# Designing a nanobody against RanGAP

The target is the Ran GTPase-activating protein (RanGAP) of Fuerstiella marisgermanici.

Target sequence: MRWPWGEGGLNCVQAMPALEMLYLDNSQISDESFSEFAANCSSSNPKLSAVFLENCAITDASKAALLQLVQHPSMSKLRLTGTKISRAVFEELFAAAPELSFSYGIGGGAEE

Starting nanobody, numbered sequentially along the chain: EVQLVESGGGLVQAGGSLRLSCVASGITSDDYILAWYRQPPGNERDWVATIFSELVYYADSVKGRFTVSRDNAKNTLYLQMNSLEPEDTATYYCWDPDTEIWGQGTLVTVSS

The two are predicted to dock like this:
């Protein structure tokens, strides 16, 4: 099951114009690989509606990529629980698209 | 587990006011996202408002008439609805996007 998707595997997504849901939960995707995907997704993936990044190690360096993603016309769901995204960056995403179905916070240990 | 229970719905005349409550159990973080949705009879659910911490955003159709507030001591989210119109008739739902749990809903009927 373990494959280094984040080190280049994400480029294959550009050839998937019917893609609606992208599951990257618990993957090793880097900020750089995610940013390359996000830069092309509005043209390459016009039906993309949900992106799952739970427990990925993306950081605030992905802020611009995440802002592009939430502005994608078909986007409805973005799962960020367990990422390294700061509250300040999440607040900017929330302000940009407050109607999206977000998850945010500490993964795995958020229930107390 | 998260549980959401809405109350406060009823019959009200146009121009009137009503306050809905959503009692949310199992929520332990002030970073928690919670939303109000409504489903008009025979239609799909529409987004009304979302709260994250102290930030609240509203759908354009309710902005200025509806206000969301929270009482953390009672684990309760409120929706104050003023200047009600017949178009506001709907079942109102509380929604936790993180766990994807809906409340059971409370019916609001606005008569002209």
């Amino acid at each position: 099951m373990r494959w280094p998707w984040g080190e280049g595997g994400l480029n294959c997504v550009q050839a998937m114009p019917a893609l609606e849901m992208l599951y990257l939960d618990n993957s090793q995707i880097s900020d750089e690989s995610f940013s390359e995907f996000a830069a092309n997704c509005s043209s390459s993936n016009p039906k993309l509606s949900a992106v799952f990044l739970e427990n990925c190690a993306i950081t605030d360096a992905s802020k611009a990529a995440l802002l592009q993603l939430v502005q994608h016309p078909s986007m409805s769901k973005l799962r960020l629980t367990g990422t390294k995204i700061s509250r300040a960056v999440f607040e900017e995403l929330f302000a940009a698209a407050p109607e999206l179905s977000f998850s945010y916070g500490i993964g795995g240990g958020a229930e107390e | 587990e998260v549980q959401l229970v809405e109350s406060g719905g009823g019959l009200v005349q146009a121009g009137g006011s009503l306050r809905l409550s959503c009692v949310a159990s199992g929520i332990t973080s002030d970073d928690y996202i919670l939303a109000w949705y409504r489903q008009p009879p025979g239609n799909e659910r529409d987004w009304v408002a979302t709260i994250f911490s102290e930030l609240v955003y509203y759908a354009d159709s309710v902005k200025g008439r509806f206000t969301v507030s929270r009482d953390n001591a009672k684990n309760t989210l409120y929706l104050q609805m003023n200047s009600l119109e017949p178009e506001d008739t709907a079942t109102y739902y509380c929604w936790d996007p993180d766990t994807e749990i809906w409340g059971q809903g409370t019916l609001v009927t606005v008569s002209s």

Every structure and binding effect described here is a computer prediction, not a measurement.

## The CDR2 aromatics and the salt bridges

Trial 1. What do Phe52Thr and Tyr57Phe do in the binder's CDR2?

Prediction: Predicted affinity falls sharply. Phe52 originally rests against target Arg87, Phe90, Glu91, Phe94 and Tyr104, and Tyr57 against target Phe94, Ala95 and Pro98. The variant cannot be placed reliably. Losing the ring at 52 probably matters more than losing the hydroxyl at 57, but the two are not separated here.

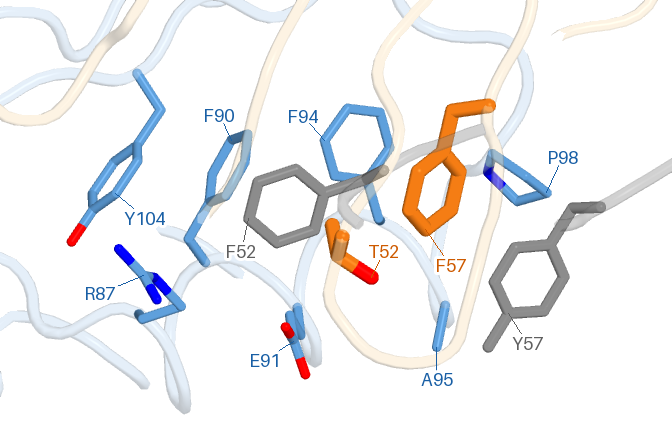
Phe52Thr and Tyr57Phe, with old side chains gray, new ones orange and target residues, including Phe90, Phe94 and Pro98, blue. Throughout, dashed lines are the polar contacts of just the one model drawn; the text goes by what most predictions agree on, which may be fewer bonds.

Trial 2. How does the binder respond to Asp30Thr with Tyr57Ala?

Prediction: The pair is predicted to weaken binding. Asp30, in CDR1, has no stable target partner, whereas alanine at 57 removes a ring covering target Phe94, Ala95 and Pro98. Lost nonpolar contact is the likely cause, though no dependable complex emerges.

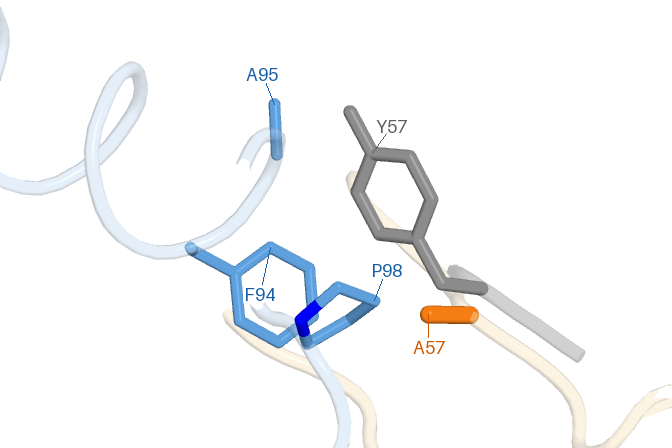
Tyr57Ala beside target Phe94, Ala95 and Pro98.

Trial 3. What follows from Asp31Met in CDR1 with Phe52Leu?

Prediction: Binding is predicted to weaken greatly, and the binder's placement becomes uncertain. Methionine lacks the charge for Asp31's salt bridge to target Arg87, and leucine lacks Phe52's flat face. Either loss could be responsible.

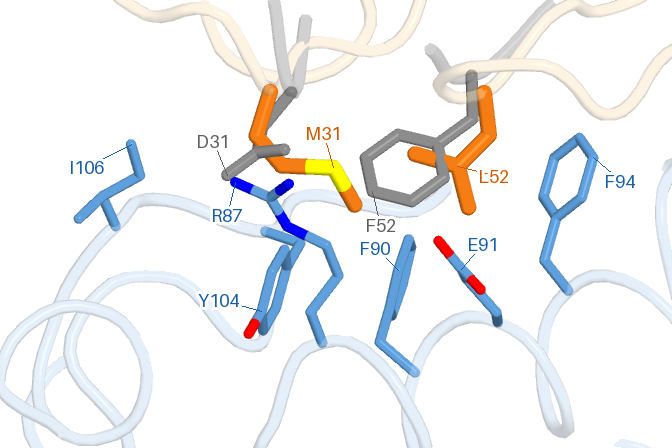
Phe52Leu and Asp31Met near target Arg87, Phe90 and Phe94.

Trial 4. What happens with Thr28Ser in CDR1 and Glu100Asp in CDR3?

Prediction: Predicted affinity drops steeply, with no trustworthy bound structure. Thr28 makes no lasting contact, but Glu100 forms a salt bridge with target Lys77. Aspartate keeps the charge on a shorter side chain, so it may lack the reach.

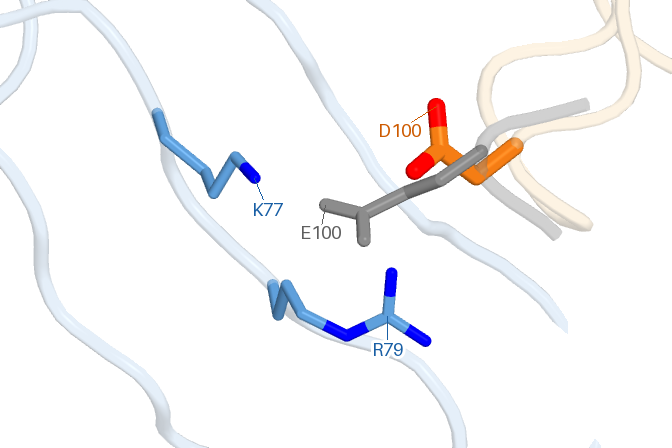
Glu100Asp with target Lys77 and Arg79.

## CDR2 along the target helix

Trial 5. How do Ser53Thr and Tyr57His affect the binder?

Prediction: Predicted affinity falls. His57 keeps tyrosine's partners, while Thr53 leans on target Arg87 in place of serine's hydrogen bond. Binder Thr50 also loses its hydrogen bond to the backbone of target Pro98. The smaller, more polar ring at 57 may cover its nonpolar patch less well.

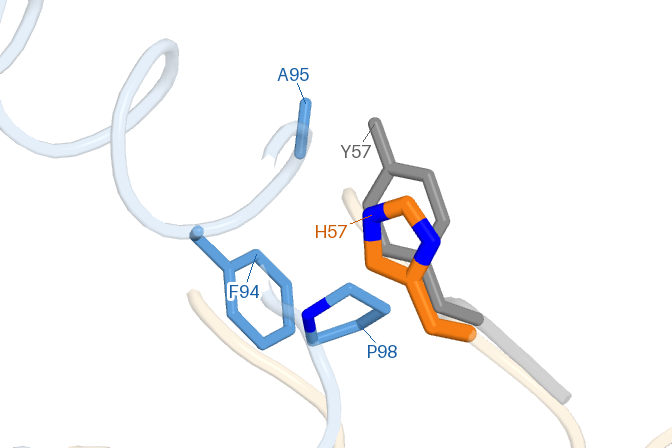
Tyr57His beside target Phe94, Ala95 and Pro98.

Trial 6. What comes of Ser53Asn with Glu54Asp?

Prediction: These substitutions are predicted to strengthen binding, and both enter the running best, until now the starting design. Asn53 only grazes target Arg87, to which serine hydrogen-bonded, and neither acid at 54 has a steady partner. Binder Thr50 again loses its bond to target Pro98. The contacts do not explain the gain.

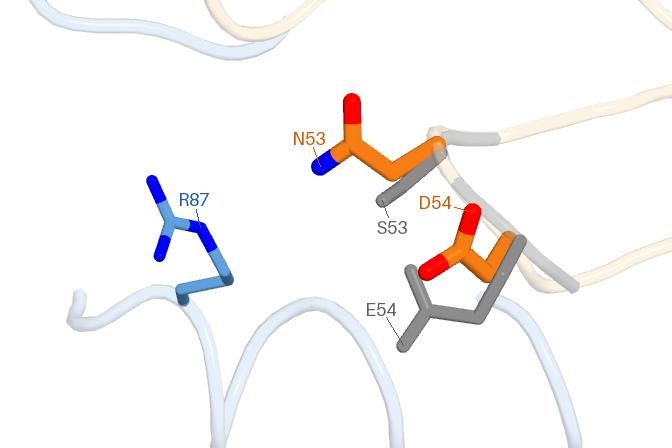
Ser53Asn and Glu54Asp near target Arg87.

Trial 7. What do Ile51Ser and Tyr57Leu do to the running best?

Prediction: Much weaker binding is predicted, without a reliable pose. Ile51 only brushes target Phe94, so serine may instead disturb the loop's own support. Leucine at 57 stays hydrophobic but may fit target Phe94, Ala95 and Pro98 less well than a ring.

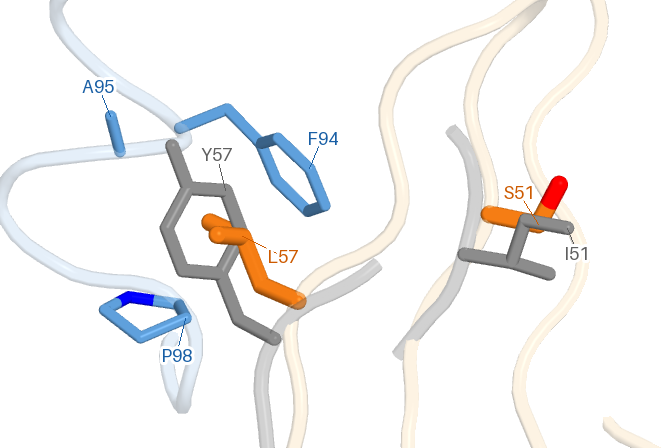
Tyr57Leu and Ile51Ser with target Phe94, Ala95 and Pro98.

Trial 8. What does Phe52Val do alone?

Prediction: Predicted affinity falls sharply, and the binder finds no convincing placement. This isolates position 52. Valine is nonpolar but probably too short to span the target surface from Arg87, Phe90, Glu91 and Phe94 on the helix to loop residue Tyr104.

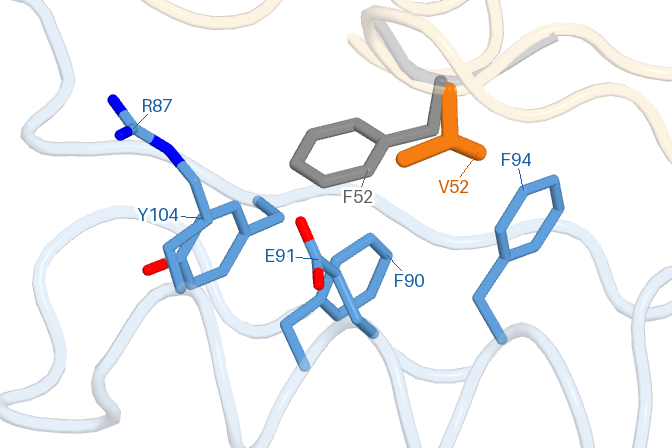
Phe52Val, overlaid on the earlier design's pose, with target Phe90, Phe94 and Tyr104.

## CDR1, CDR3 and the target strands

Trial 9. What is the effect of Ile33Phe in CDR1 with Pro97Asp in CDR3?

Prediction: Predicted affinity rises, and both join the running best. Phe33 meets target Phe90 and Phe102, as isoleucine did, perhaps covering those rings more fully. Asp97 keeps the backbone hydrogen bond to target Arg79. Nearby, binder Asp98 trades its hydrogen bond to target Thr81 for one to the backbone of target Tyr104, and binder Glu100 gains packing and a salt bridge with target Arg79. Neither substitution can take sole credit.

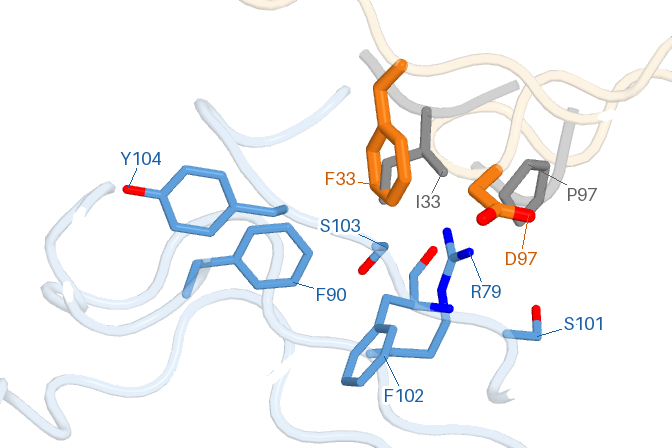
Ile33Phe and Pro97Asp with target Arg79, Phe90, Ser101 and Phe102.

Trial 10. How does the binder fare with Asp97Asn?

Prediction: The substitution is predicted to strengthen binding and is carried forward. Asn97 retains the backbone bond to target Arg79 and adds a hydrogen bond to the backbone of target Phe102. Unlike charged aspartate, an amide can donate hydrogen to a strand's carbonyl, which plausibly explains the gain.

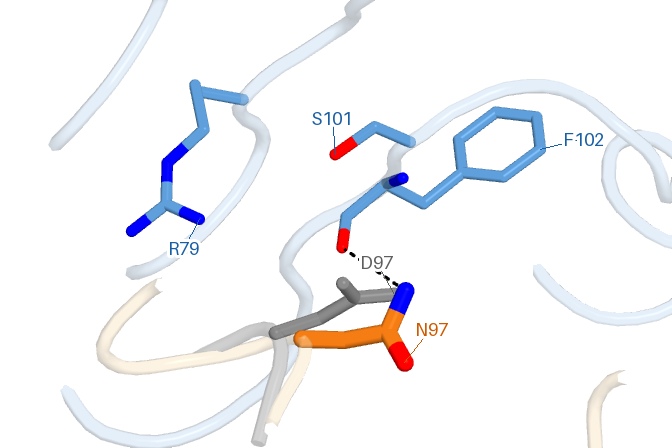
Asp97Asn beside target Arg79, Ser101 and Phe102.

## Around target Phe90 and Phe102

Trial 11. What do Ser29Ile and Phe33Met do in CDR1?

Prediction: Predicted affinity falls far below that of the running best, and the complex is poorly defined. Ser29 has no regular partner, while Phe33 now lies against target Phe90, Phe102 and Ser103. Exchanging that ring for a flexible chain is the likelier cause.

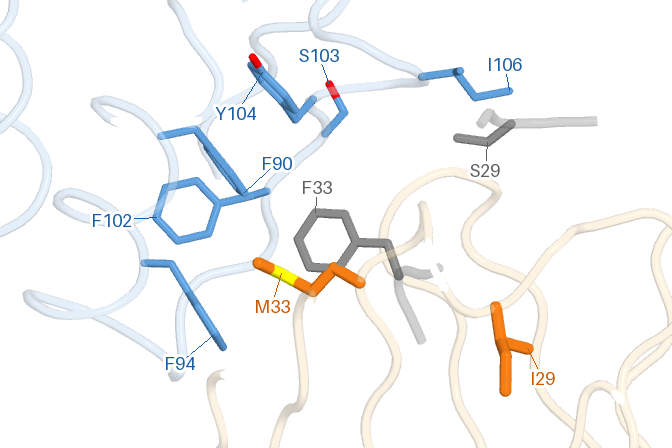
Phe33Met and Ser29Ile with target Phe90, Phe102 and Ser103.

Trial 12. What if Phe33Met comes with Asp30Leu?

Prediction: This too is predicted to weaken binding greatly. Position 30 still makes no consistent contact. Met33 reaches target Phe90 and Phe102 but loses Ser103. Both methionine variants fare poorly, suggesting that hydrophobicity alone is not enough at 33.

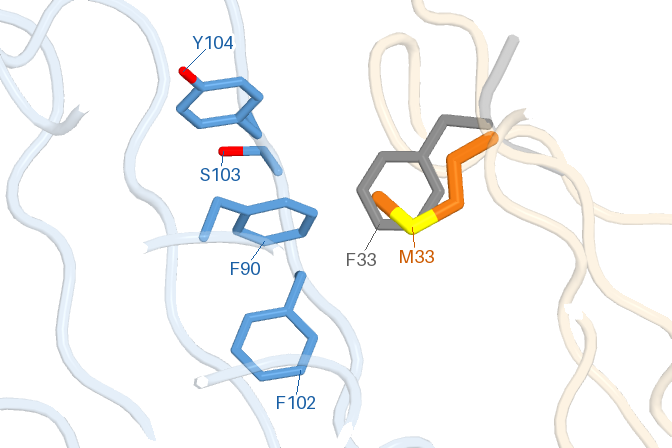
Phe33Met near target Phe90, Phe102 and Ser103.

Trial 13. How do Asp30Tyr and Phe33His compare with the running best?

Prediction: Predicted affinity is essentially unchanged, and neither is kept. His33 preserves the contacts with target Phe90, Phe102 and Ser103, while Tyr30 newly skims target Arg87 and Glu111. A flat ring may be what position 33 needs, although Tyr30 could be masking a cost.

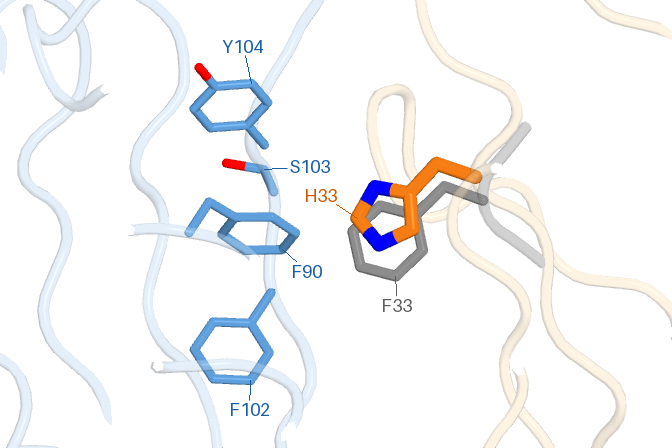
Phe33His beside target Phe90, Phe102 and Ser103.

Trial 14. Back in CDR2, what does Phe52Met do?

Prediction: Predicted affinity drops a long way. Met52 still touches target Phe90, Glu91 and Phe94, but gives up Arg87 and Tyr104. Together with the threonine, leucine and valine variants, this suggests that the site needs the breadth of an aromatic ring.

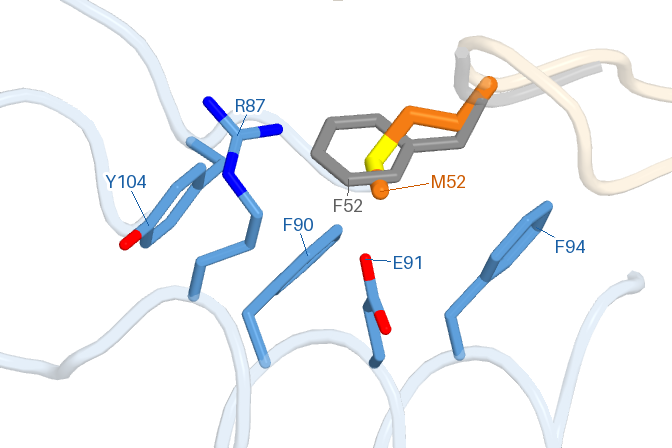
Phe52Met with target Arg87, Phe90, Glu91, Phe94 and Tyr104.

Trial 15. What does Phe33Gln do by itself?

Prediction: Binding is predicted to weaken severely, with no credible bound arrangement. Polar, flexible glutamine seems a poor replacement for a ring against target Phe90 and Phe102. Since histidine is also polar yet appears tolerated, shape may matter more than polarity.

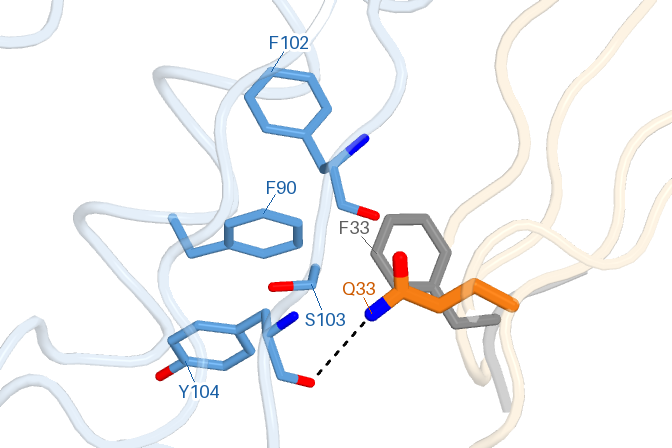
Phe33Gln near target Phe90, Phe102 and Ser103.

Trial 16. What results from Ser29Thr in CDR1 with Asn97Thr in CDR3?

Prediction: Predicted affinity falls, so the running best stands. Position 29 remains without a steady partner. Thr97 keeps the backbone bond to target Arg79 but loses the bond to the backbone of target Phe102, perhaps because its hydroxyl cannot reach as far as asparagine's amide.

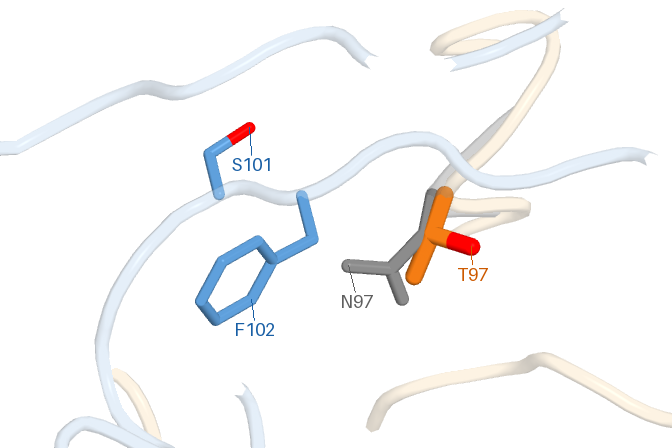
Asn97Thr beside target Ser101 and Phe102.

## What this target wants from a binder

The overall best design comes from trial 10 and carries Ile33Phe, Ser53Asn, Glu54Asp and Pro97Asn. Its predicted affinity is far above that of the start, and its interface is modelled with confidence.

Final sequence: EVQLVESGGGLVQAGGSLRLSCVASGITSDDYFLAWYRQPPGNERDWVATIFNDLVYYADSVKGRFTVSRDNAKNTLYLQMNSLEPEDTATYYCWDNDTEIWGQGTLVTVSS

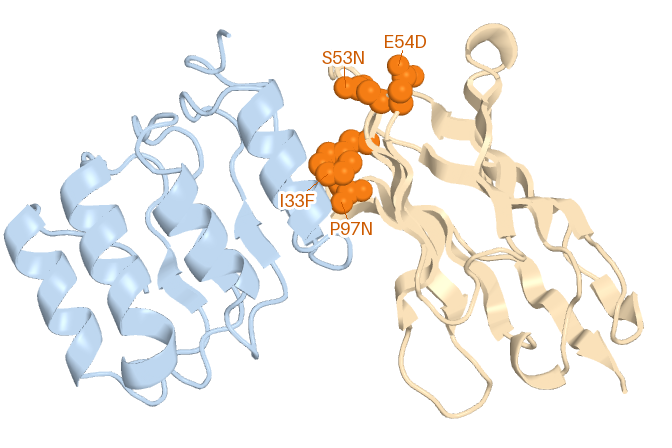
The whole final complex, with the target pale blue, the binder pale orange and side chains that differ from the start as orange spheres.

The predictions favor aromatic rings over the target's nonpolar surface. Binder Phe52 spans the target helix around Phe90 and Phe94 and reaches Tyr104. Binder Phe33 covers target Phe90, Phe102 and Ser103, with histidine a possible alternative. Tyrosine is favored at 57, against target Phe94, Ala95 and Pro98, although it is only ever replaced alongside another residue. Binder Trp47, Thr50 and Leu55 extend this packing but are untested.

Along the target strands, the predictions favor polar groups with enough reach: binder Asn97 for the backbone of target Phe102, and probably Glu100 for target Lys77. In the final model, binder Asp98 hydrogen-bonds to target Arg79 and once more to Thr81, while binder Asp31 pairs with target Arg87 on the helix. Binder Asn53 and Asp54 are favored together, for reasons that remain unclear.

The predictions argue against replacing the rings at 33 and 52 with non-aromatic side chains, even hydrophobic ones, and more tentatively against shortening the side chains at 57, 97 and 100.